A minibinder against a bacterial cupin protein

A phenylalanine on a beta strand sat at the heart of this binding site, with charged side chains nearby and a leucine on a neighboring loop. It belonged to the target, a bacterial cupin type-2 domain-containing protein, and against it lay a helical minibinder of 84 residues. All structures and effects on binding described here were computed predictions, and none was measured.

The target had this sequence: MKIGNYFCIVVWALVCQPTAFALETSAAVKASVILKADTSWDGKPIIYPEGKPEITGLIIEIVPGGETGWHSHPVSSFGLVLEGELEVQLKSGTFKRLKAGEALAEVINTPHNGRNLGSVPVKLVVFYAGAVGQKLTVTEHAE

The binder started from this one: MSEAELKAVLIKKLLKLAEEVKGENIVASSSLRRLAQLGKDGKTVDEVMNNFIERIKQGSPKERAILMRAYEKVVAELEKAEAQ

The two are predicted to dock like this:
């Protein structure tokens, strides 16, 4: 006669599982997703580095009408635009526009150029997920 | 008309429109110059025109309105050139 009570309790416990949240938000803490990606913005897989990890963070500022120049990264990197509007272009002509507050997973082993097409400075933060001794940026030959 | 001749018409029109809109919106002007540069870098007319559509899609409302008008003028110019 008590077996039915254990069965009902177990069934209720198995049915009532809490939903996992990816983000925590409360009255004291506000969180918003700015980047969730398993590919770079060109659709290729993100690759975490092999070897001893080393993260490098940069603040990059681009004057109006300026550009980074053509370059590539052999490692994954992740950028967030703090000010202005950035355009990142590939040699194919494919491009991505990012406003302040927007983030991206940058292309890997692919030549790209960051441009400020506007009239205000662009400021962005970039984190490179590299390995100790690994080169982070390869400059394209001038043409 | 050959691809090279049509592309020359396209590039010339893009640069003219870029100059015309420069005072109105520098980003739209720069976008039109980037499109002309794609043609100069060896992209086909279709590739440049597909990039043009993408620039309209990603543009701000003011930039988009200018680029849509420029797109119509470019299409008209290309159609005129093909009809000759």
């Amino acid at each position: 006669m008590k077996i039915g009570n254990y069965f009902c309790i177990v069934v209720w416990a198995l049915v009532c599982q809490p939903t996992a949240f990816a983000l925590e938000t409360s009255a004291a803490v506000k969180a918003s997703v700015i980047l969730k990606a398993d590919t770079s913005w060109d659709g290729k897989p993100i690759i975490y580095p092999e070897g001893k990890p080393e993260i490098t963070g940069l603040i990059i500022e681009i004057v109006p009408g300026g550009e980074t120049g053509w370059h590539s990264h052999p490692v994954s990197s992740f950028g967030l635009v703090l000010e202005g509007e950035l355009e990142v272009q590939l040699k194919s002509g494919t491009f991505k526009r990012l406003k302040a507050g927007e983030a991206l997973a940058e292309v890997i082993n692919t030549p790209h150029n960051g441009r400020n097409l506007g009239s205000v400075p662009v400021k962005l933060v970039v984190f490179y997920a590299g390995a100790v001794g690994q080169k982070l940026t390869v400059t394209e030959h001038a043409e | 008309m050959s691809e090279a001749e049509l592309k020359a018409v396209l590039i010339k029109k893009l640069l003219k429109l870029a100059e015309e809109v420069k005072g109105e919106n520098i980003v739209a002007s720069s976008s039109l110059r980037r499109l002309a540069q794609l043609g100069k870098d060896g992209k086909t007319v279709d590739e440049v025109m597909n990039n043009f559509i993408e620039r309209i899609k990603q543009g701000s409302p003011k930039e988009r309105a200018i680029l849509m008008r420029a797109y119509e003028k470019v299409v008209a110019e290309l159609e005129k050139a093909e009809a000759q």

That phenylalanine was the target's F95, and in the starting model the binder's third helix lined it with N51, E54, R55 and Q58. Binder R55 also formed a salt bridge with target E87, as did binder E63 with target R97. The second helix ran past the target's G118, L117, R115 and G93. Each design was built on, and compared with, the best one so far, which I will call the reference.

We begin with Q58Y, which scored below the starting reference. The glutamine, on the third helix, had rested against target F95 and R97 and hydrogen bonded to the backbone of both. With tyrosine, the binder could not be placed reliably. A rigid ring may have fitted poorly where a slim, flexible amide had lain along the strand.

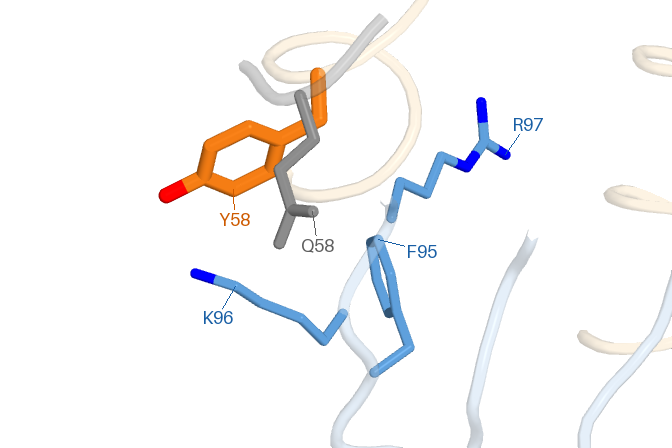
Q58Y near target F95, K96 and R97, with the old side chain in gray, the new one in orange and target residues in blue. Only one of the repeated predictions is pictured each time, with dashes for its possible hydrogen bonds; the description keeps to bonds found in a majority of the models.

With L38R, predicted affinity fell. The leucine, on the second helix, had lain against target G93, and the arginine design gave no trustworthy pose. Since glycine has no side chain, its neighbors meet the backbone directly, which perhaps left little room for a long, charged group that needs water around it.

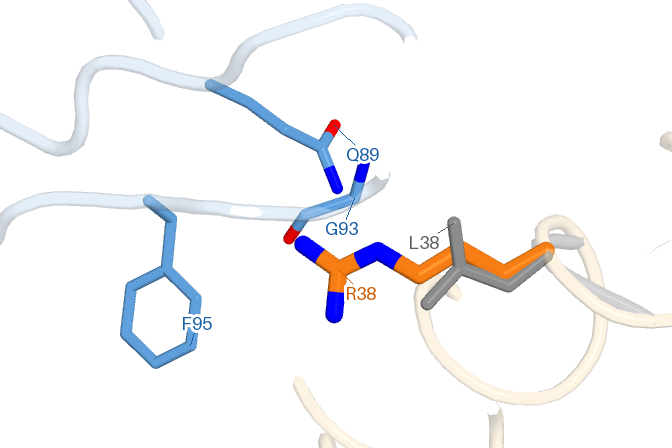
L38R laid onto the reference pose, beside target Q89, G93 and F95.

At the same position, L38H was computed to be unfavorable. The leucine's contact with target G93 again gave way to an uncertain arrangement. Histidine is shorter than arginine and usually neutral, so length and charge alone could not account for both results. I would infer that this position preferred a nonpolar side chain.

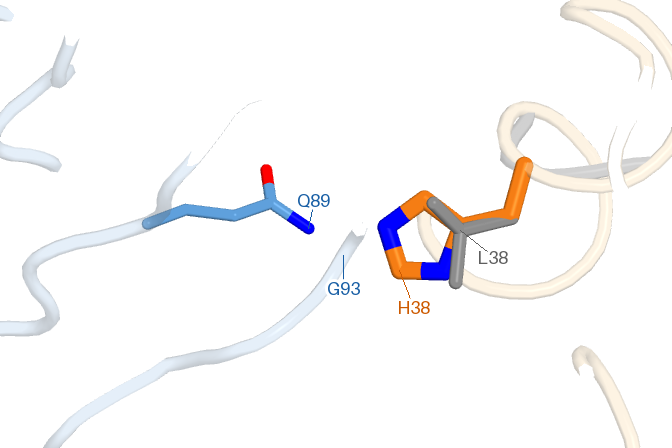
L38H laid onto the reference pose, beside target Q89 and G93.

K43P was predicted to be harmless, though it brought no gain and was not kept. The lysine, in the loop between the second and third helices, had touched target S92, whereas proline made no lasting contact. Apparently the lysine's contact was worth little, and the loop could tolerate a stiffer backbone.

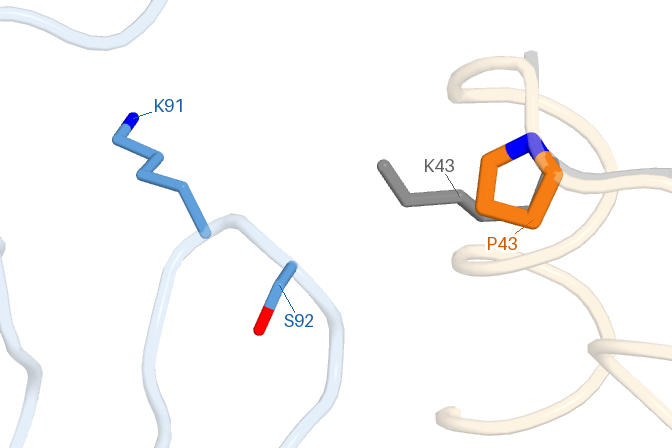
K43P with target K91 and S92.

S30F, on the second helix, was predicted to be harmful. The small serine had sat against target L117, and with phenylalanine no clear binding mode emerged. An aromatic ring often pairs well with leucine, but only if there is space for it, and the helix probably ran too close to the target's loop.

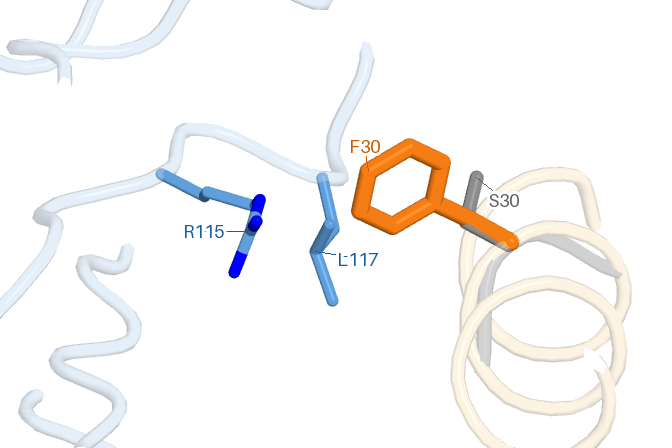
S30F laid onto the reference pose, near target R115 and L117.

E54D left predicted affinity about where it was, and the reference stood. Both the glutamate and the aspartate leaned on target F95 from the third helix. Removing one methylene preserved the charge and the contact, so the exact reach of this side chain seemed unimportant.

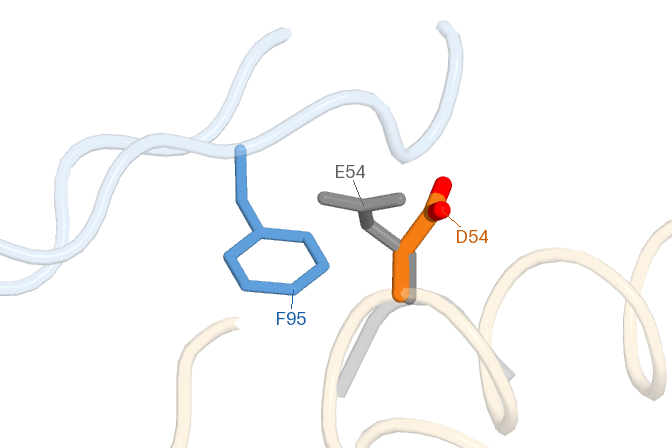
E54D beside target F95.

E54L scored below the reference. Leucine might look like a natural partner for target F95, yet where glutamate had met that ring, this design had no dependable pose. Taken with the aspartate, the result suggested that an acidic, water-friendly residue suited this position, although the contacts did not reveal why.

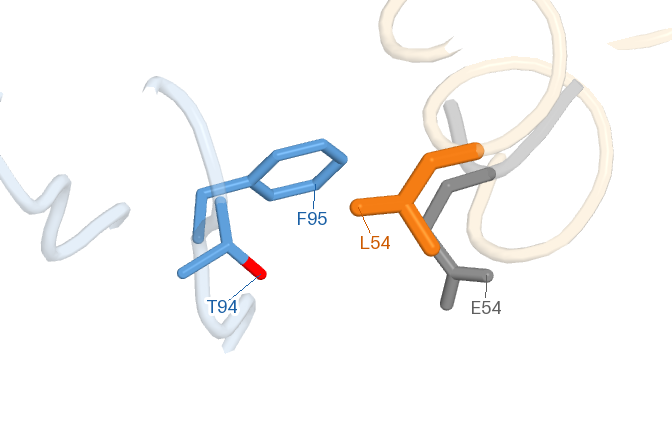
E54L beside target T94 and F95.

For S30Y, predicted affinity fell. Serine had fitted against target L117, while tyrosine left the binder's placement in doubt. Tyrosine has a hydroxyl too, but carries it at the far end of a large ring. As with phenylalanine, crowding was the likely trouble.

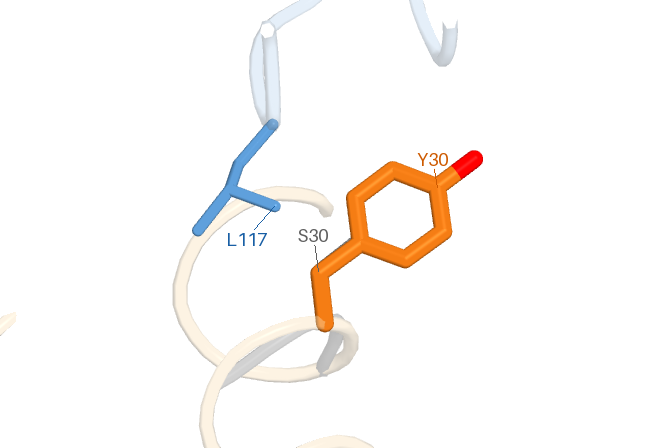
S30Y laid onto the reference pose, next to target L117.

V27F was computed to be unfavorable. The valine, one helical turn from binder S30, had also pressed on target L117, and the prediction for phenylalanine did not settle on a credible complex. Both side chains are hydrophobic, which pointed to size or shape as the cause.

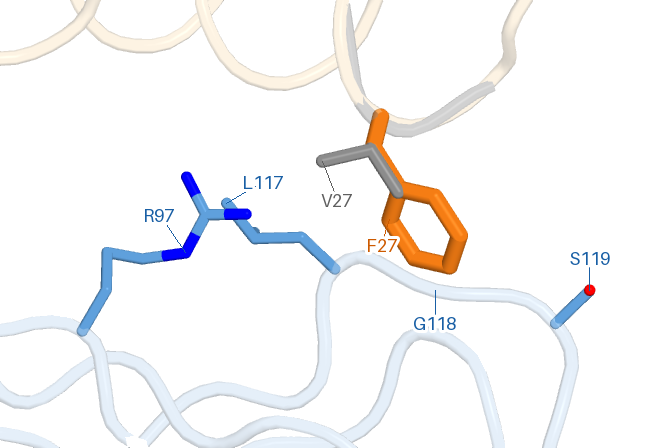
V27F laid onto the reference pose, with target R97, L117, G118 and S119.

E63Q was predicted to be harmful. From the fourth helix, the glutamate had formed a salt bridge with target R97, and with glutamine the docking became uncertain. This was an instructive comparison, because glutamine keeps nearly the same shape while removing the charge. The negative charge was therefore probably what mattered.

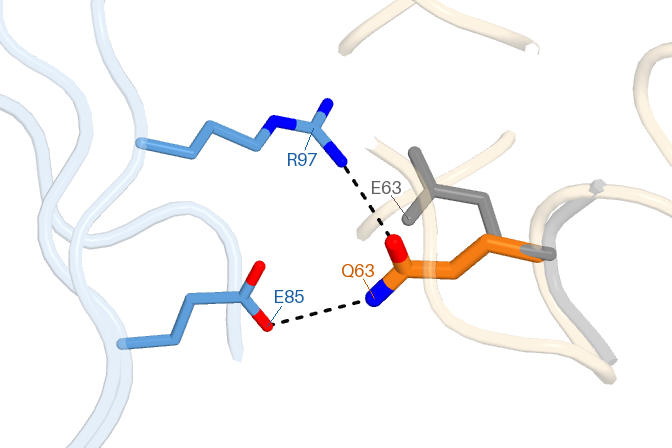
E63Q with target E85 and R97.

With R34V, predicted affinity rose, and this design became the reference. The binder's arginine, on the second helix, had lain against target R115, bringing positive charges close together. Valine only grazed target Q89, R115 and L117, so relief from repulsion seemed a likelier explanation than tighter packing. Other contacts changed as well. Binder S31 gained a hydrogen bond to target R97, binder N51 lost its contact with target F95, and binder Q58 lost its hydrogen bonds to the backbone of F95 and R97. That rearrangement may have contributed too.

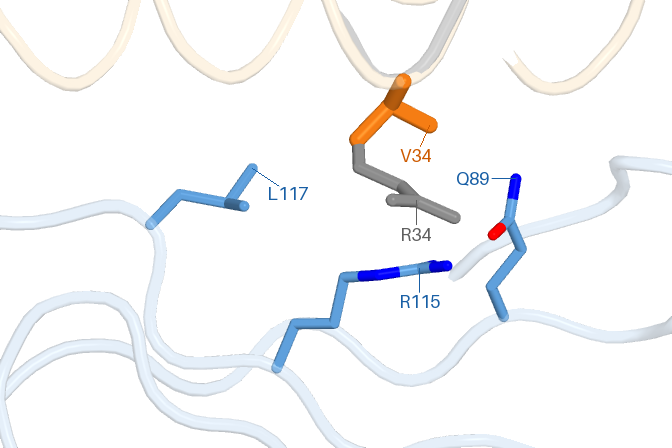
R34V with the old binder laid onto the new pose, near target Q89, R115 and L117.

K7R, made with V34 in place, scored about level with the reference and was not carried forward. On the binder's first helix, neither lysine nor arginine held a consistent contact with the target. The modelled pose shifted, for reasons the contacts did not explain, but exchanging one positive residue for another brought no advantage.

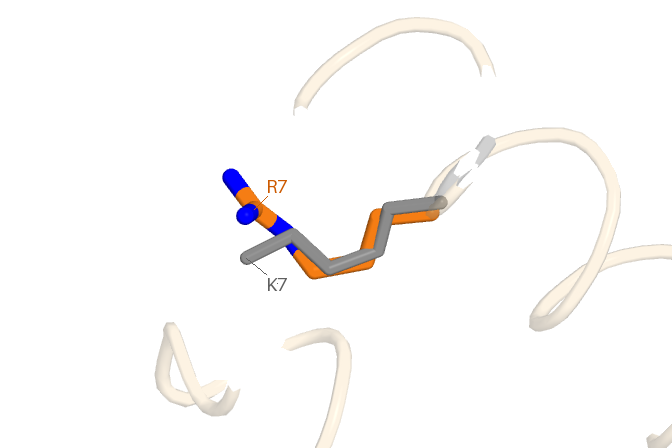
K7R, with no target residue close enough to be drawn.

K43H was computed to be favorable, and it joined R34V in the reference. Like the lysine, the histidine rested on target S92, but it added a hydrogen bond to the backbone of target K91. Its compact ring can donate or accept such a bond and has less flexibility to lose than lysine. This fitted the earlier proline result: the lysine had seemingly offered little, which left room for a residue that engaged the target's loop more specifically.

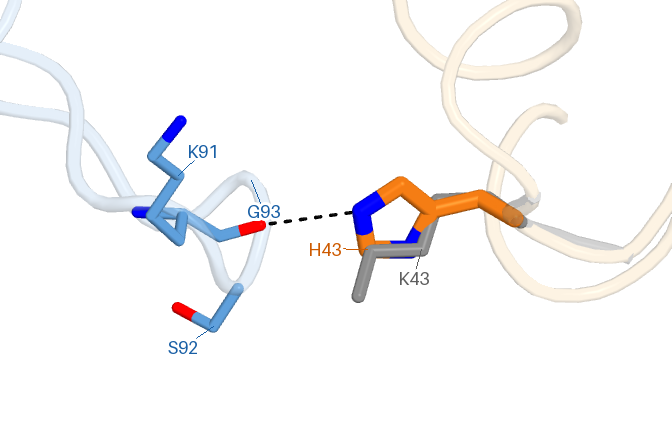
K43H beside target K91, S92 and G93.

Q58W scored below this reference. The glutamine now simply lay against target F95, and tryptophan did the same, so the contacts alone did not explain the drop. Because the backbone hydrogen bonds were already gone, their loss could not be blamed. With the tyrosine result, this suggested that a large aromatic ring was a poor match here.

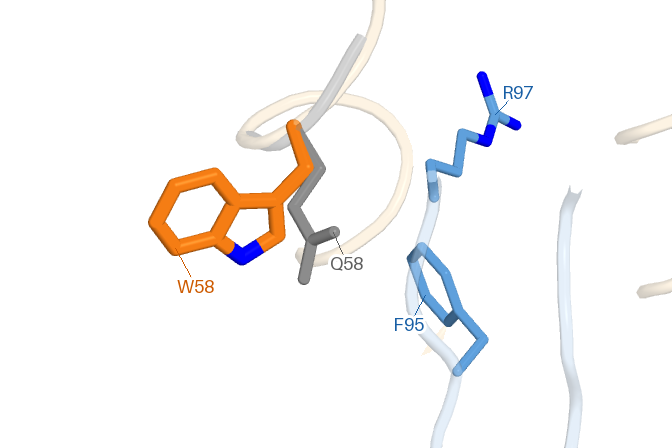
Q58W with target F95 and R97.

I26S was predicted to be neutral, so the isoleucine stayed. It had sat against target G118 from the second helix, while serine only brushed target L117, G118 and S119. Shedding that much hydrophobic surface at no evident cost suggested that this position bore little of the load.

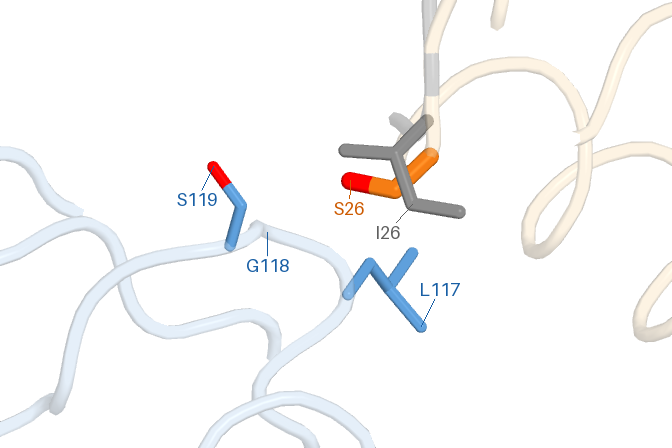
I26S near target L117, G118 and S119.

S30N was predicted to be helpful and was taken into the reference. By this stage the serine both touched target L117 and hydrogen bonded to its backbone, and asparagine kept both interactions. Elsewhere, binder L38 lost its contact with target G93. No new contact accounted for the gain, but the slightly longer amide may have reached the backbone with better geometry, without the bulk of phenylalanine or tyrosine.

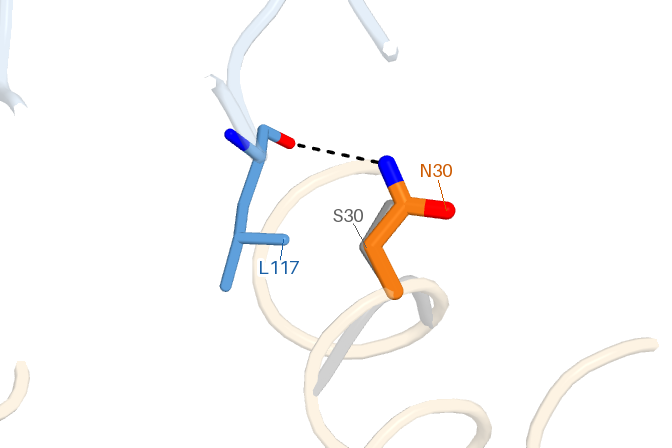
S30N with the old binder laid onto the new pose, next to target L117.

The best design overall was thus S30N + R34V + K43H, which scored far above the start and had a confidently predicted interface.

Its sequence was: MSEAELKAVLIKKLLKLAEEVKGENIVASNSLRVLAQLGKDGHTVDEVMNNFIERIKQGSPKERAILMRAYEKVVAELEKAEAQ

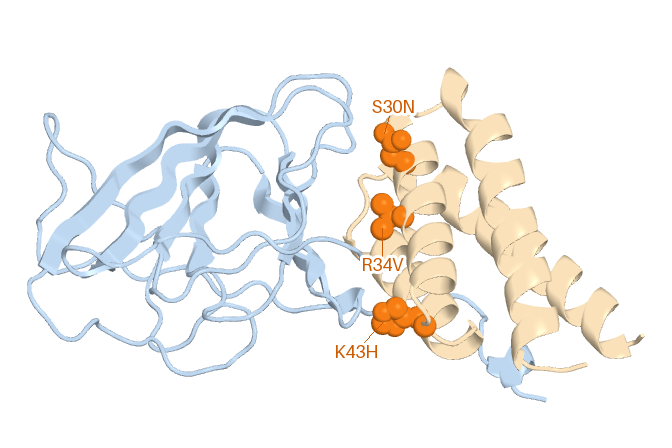
The whole final complex, with the target in pale blue, the binder in pale orange and the side chains changed by S30N + R34V + K43H as orange spheres.

So what did this target want from a binder? Around its L117 and R115, the predictions favored modest side chains on the binder's second helix: valine at 27, an asparagine at 30 that bonded to the backbone, and a small, uncharged valine at 34. At the target's K91 and S92 loop, they favored a histidine at binder position 43, again with a backbone hydrogen bond. Opposite target R97, they favored a negative charge at binder position 63, with binder S31 supplying a hydrogen bond.

Target F95 was best served by the polar lining it began with, including an acid of either length at binder position 54 and glutamine at 58. Binder N51 and R55 also met that ring in the final model, where R55 still paired with target E87. Near the target's N terminus, binder V45, D46, M49, Y71 and L78 gathered around Y6, while L78, E79 and E82 met I3. Neither those binder residues nor N51 and R55 were varied, so their importance remained untested.

The predictions argued against large aromatic rings at binder positions 27, 30 and 58, arginine or histidine at 38, leucine at 54, removing the charge at 63, and an arginine facing target R115. On this surface, they favored compatible charges and well-placed hydrogen bonds over added hydrophobic bulk.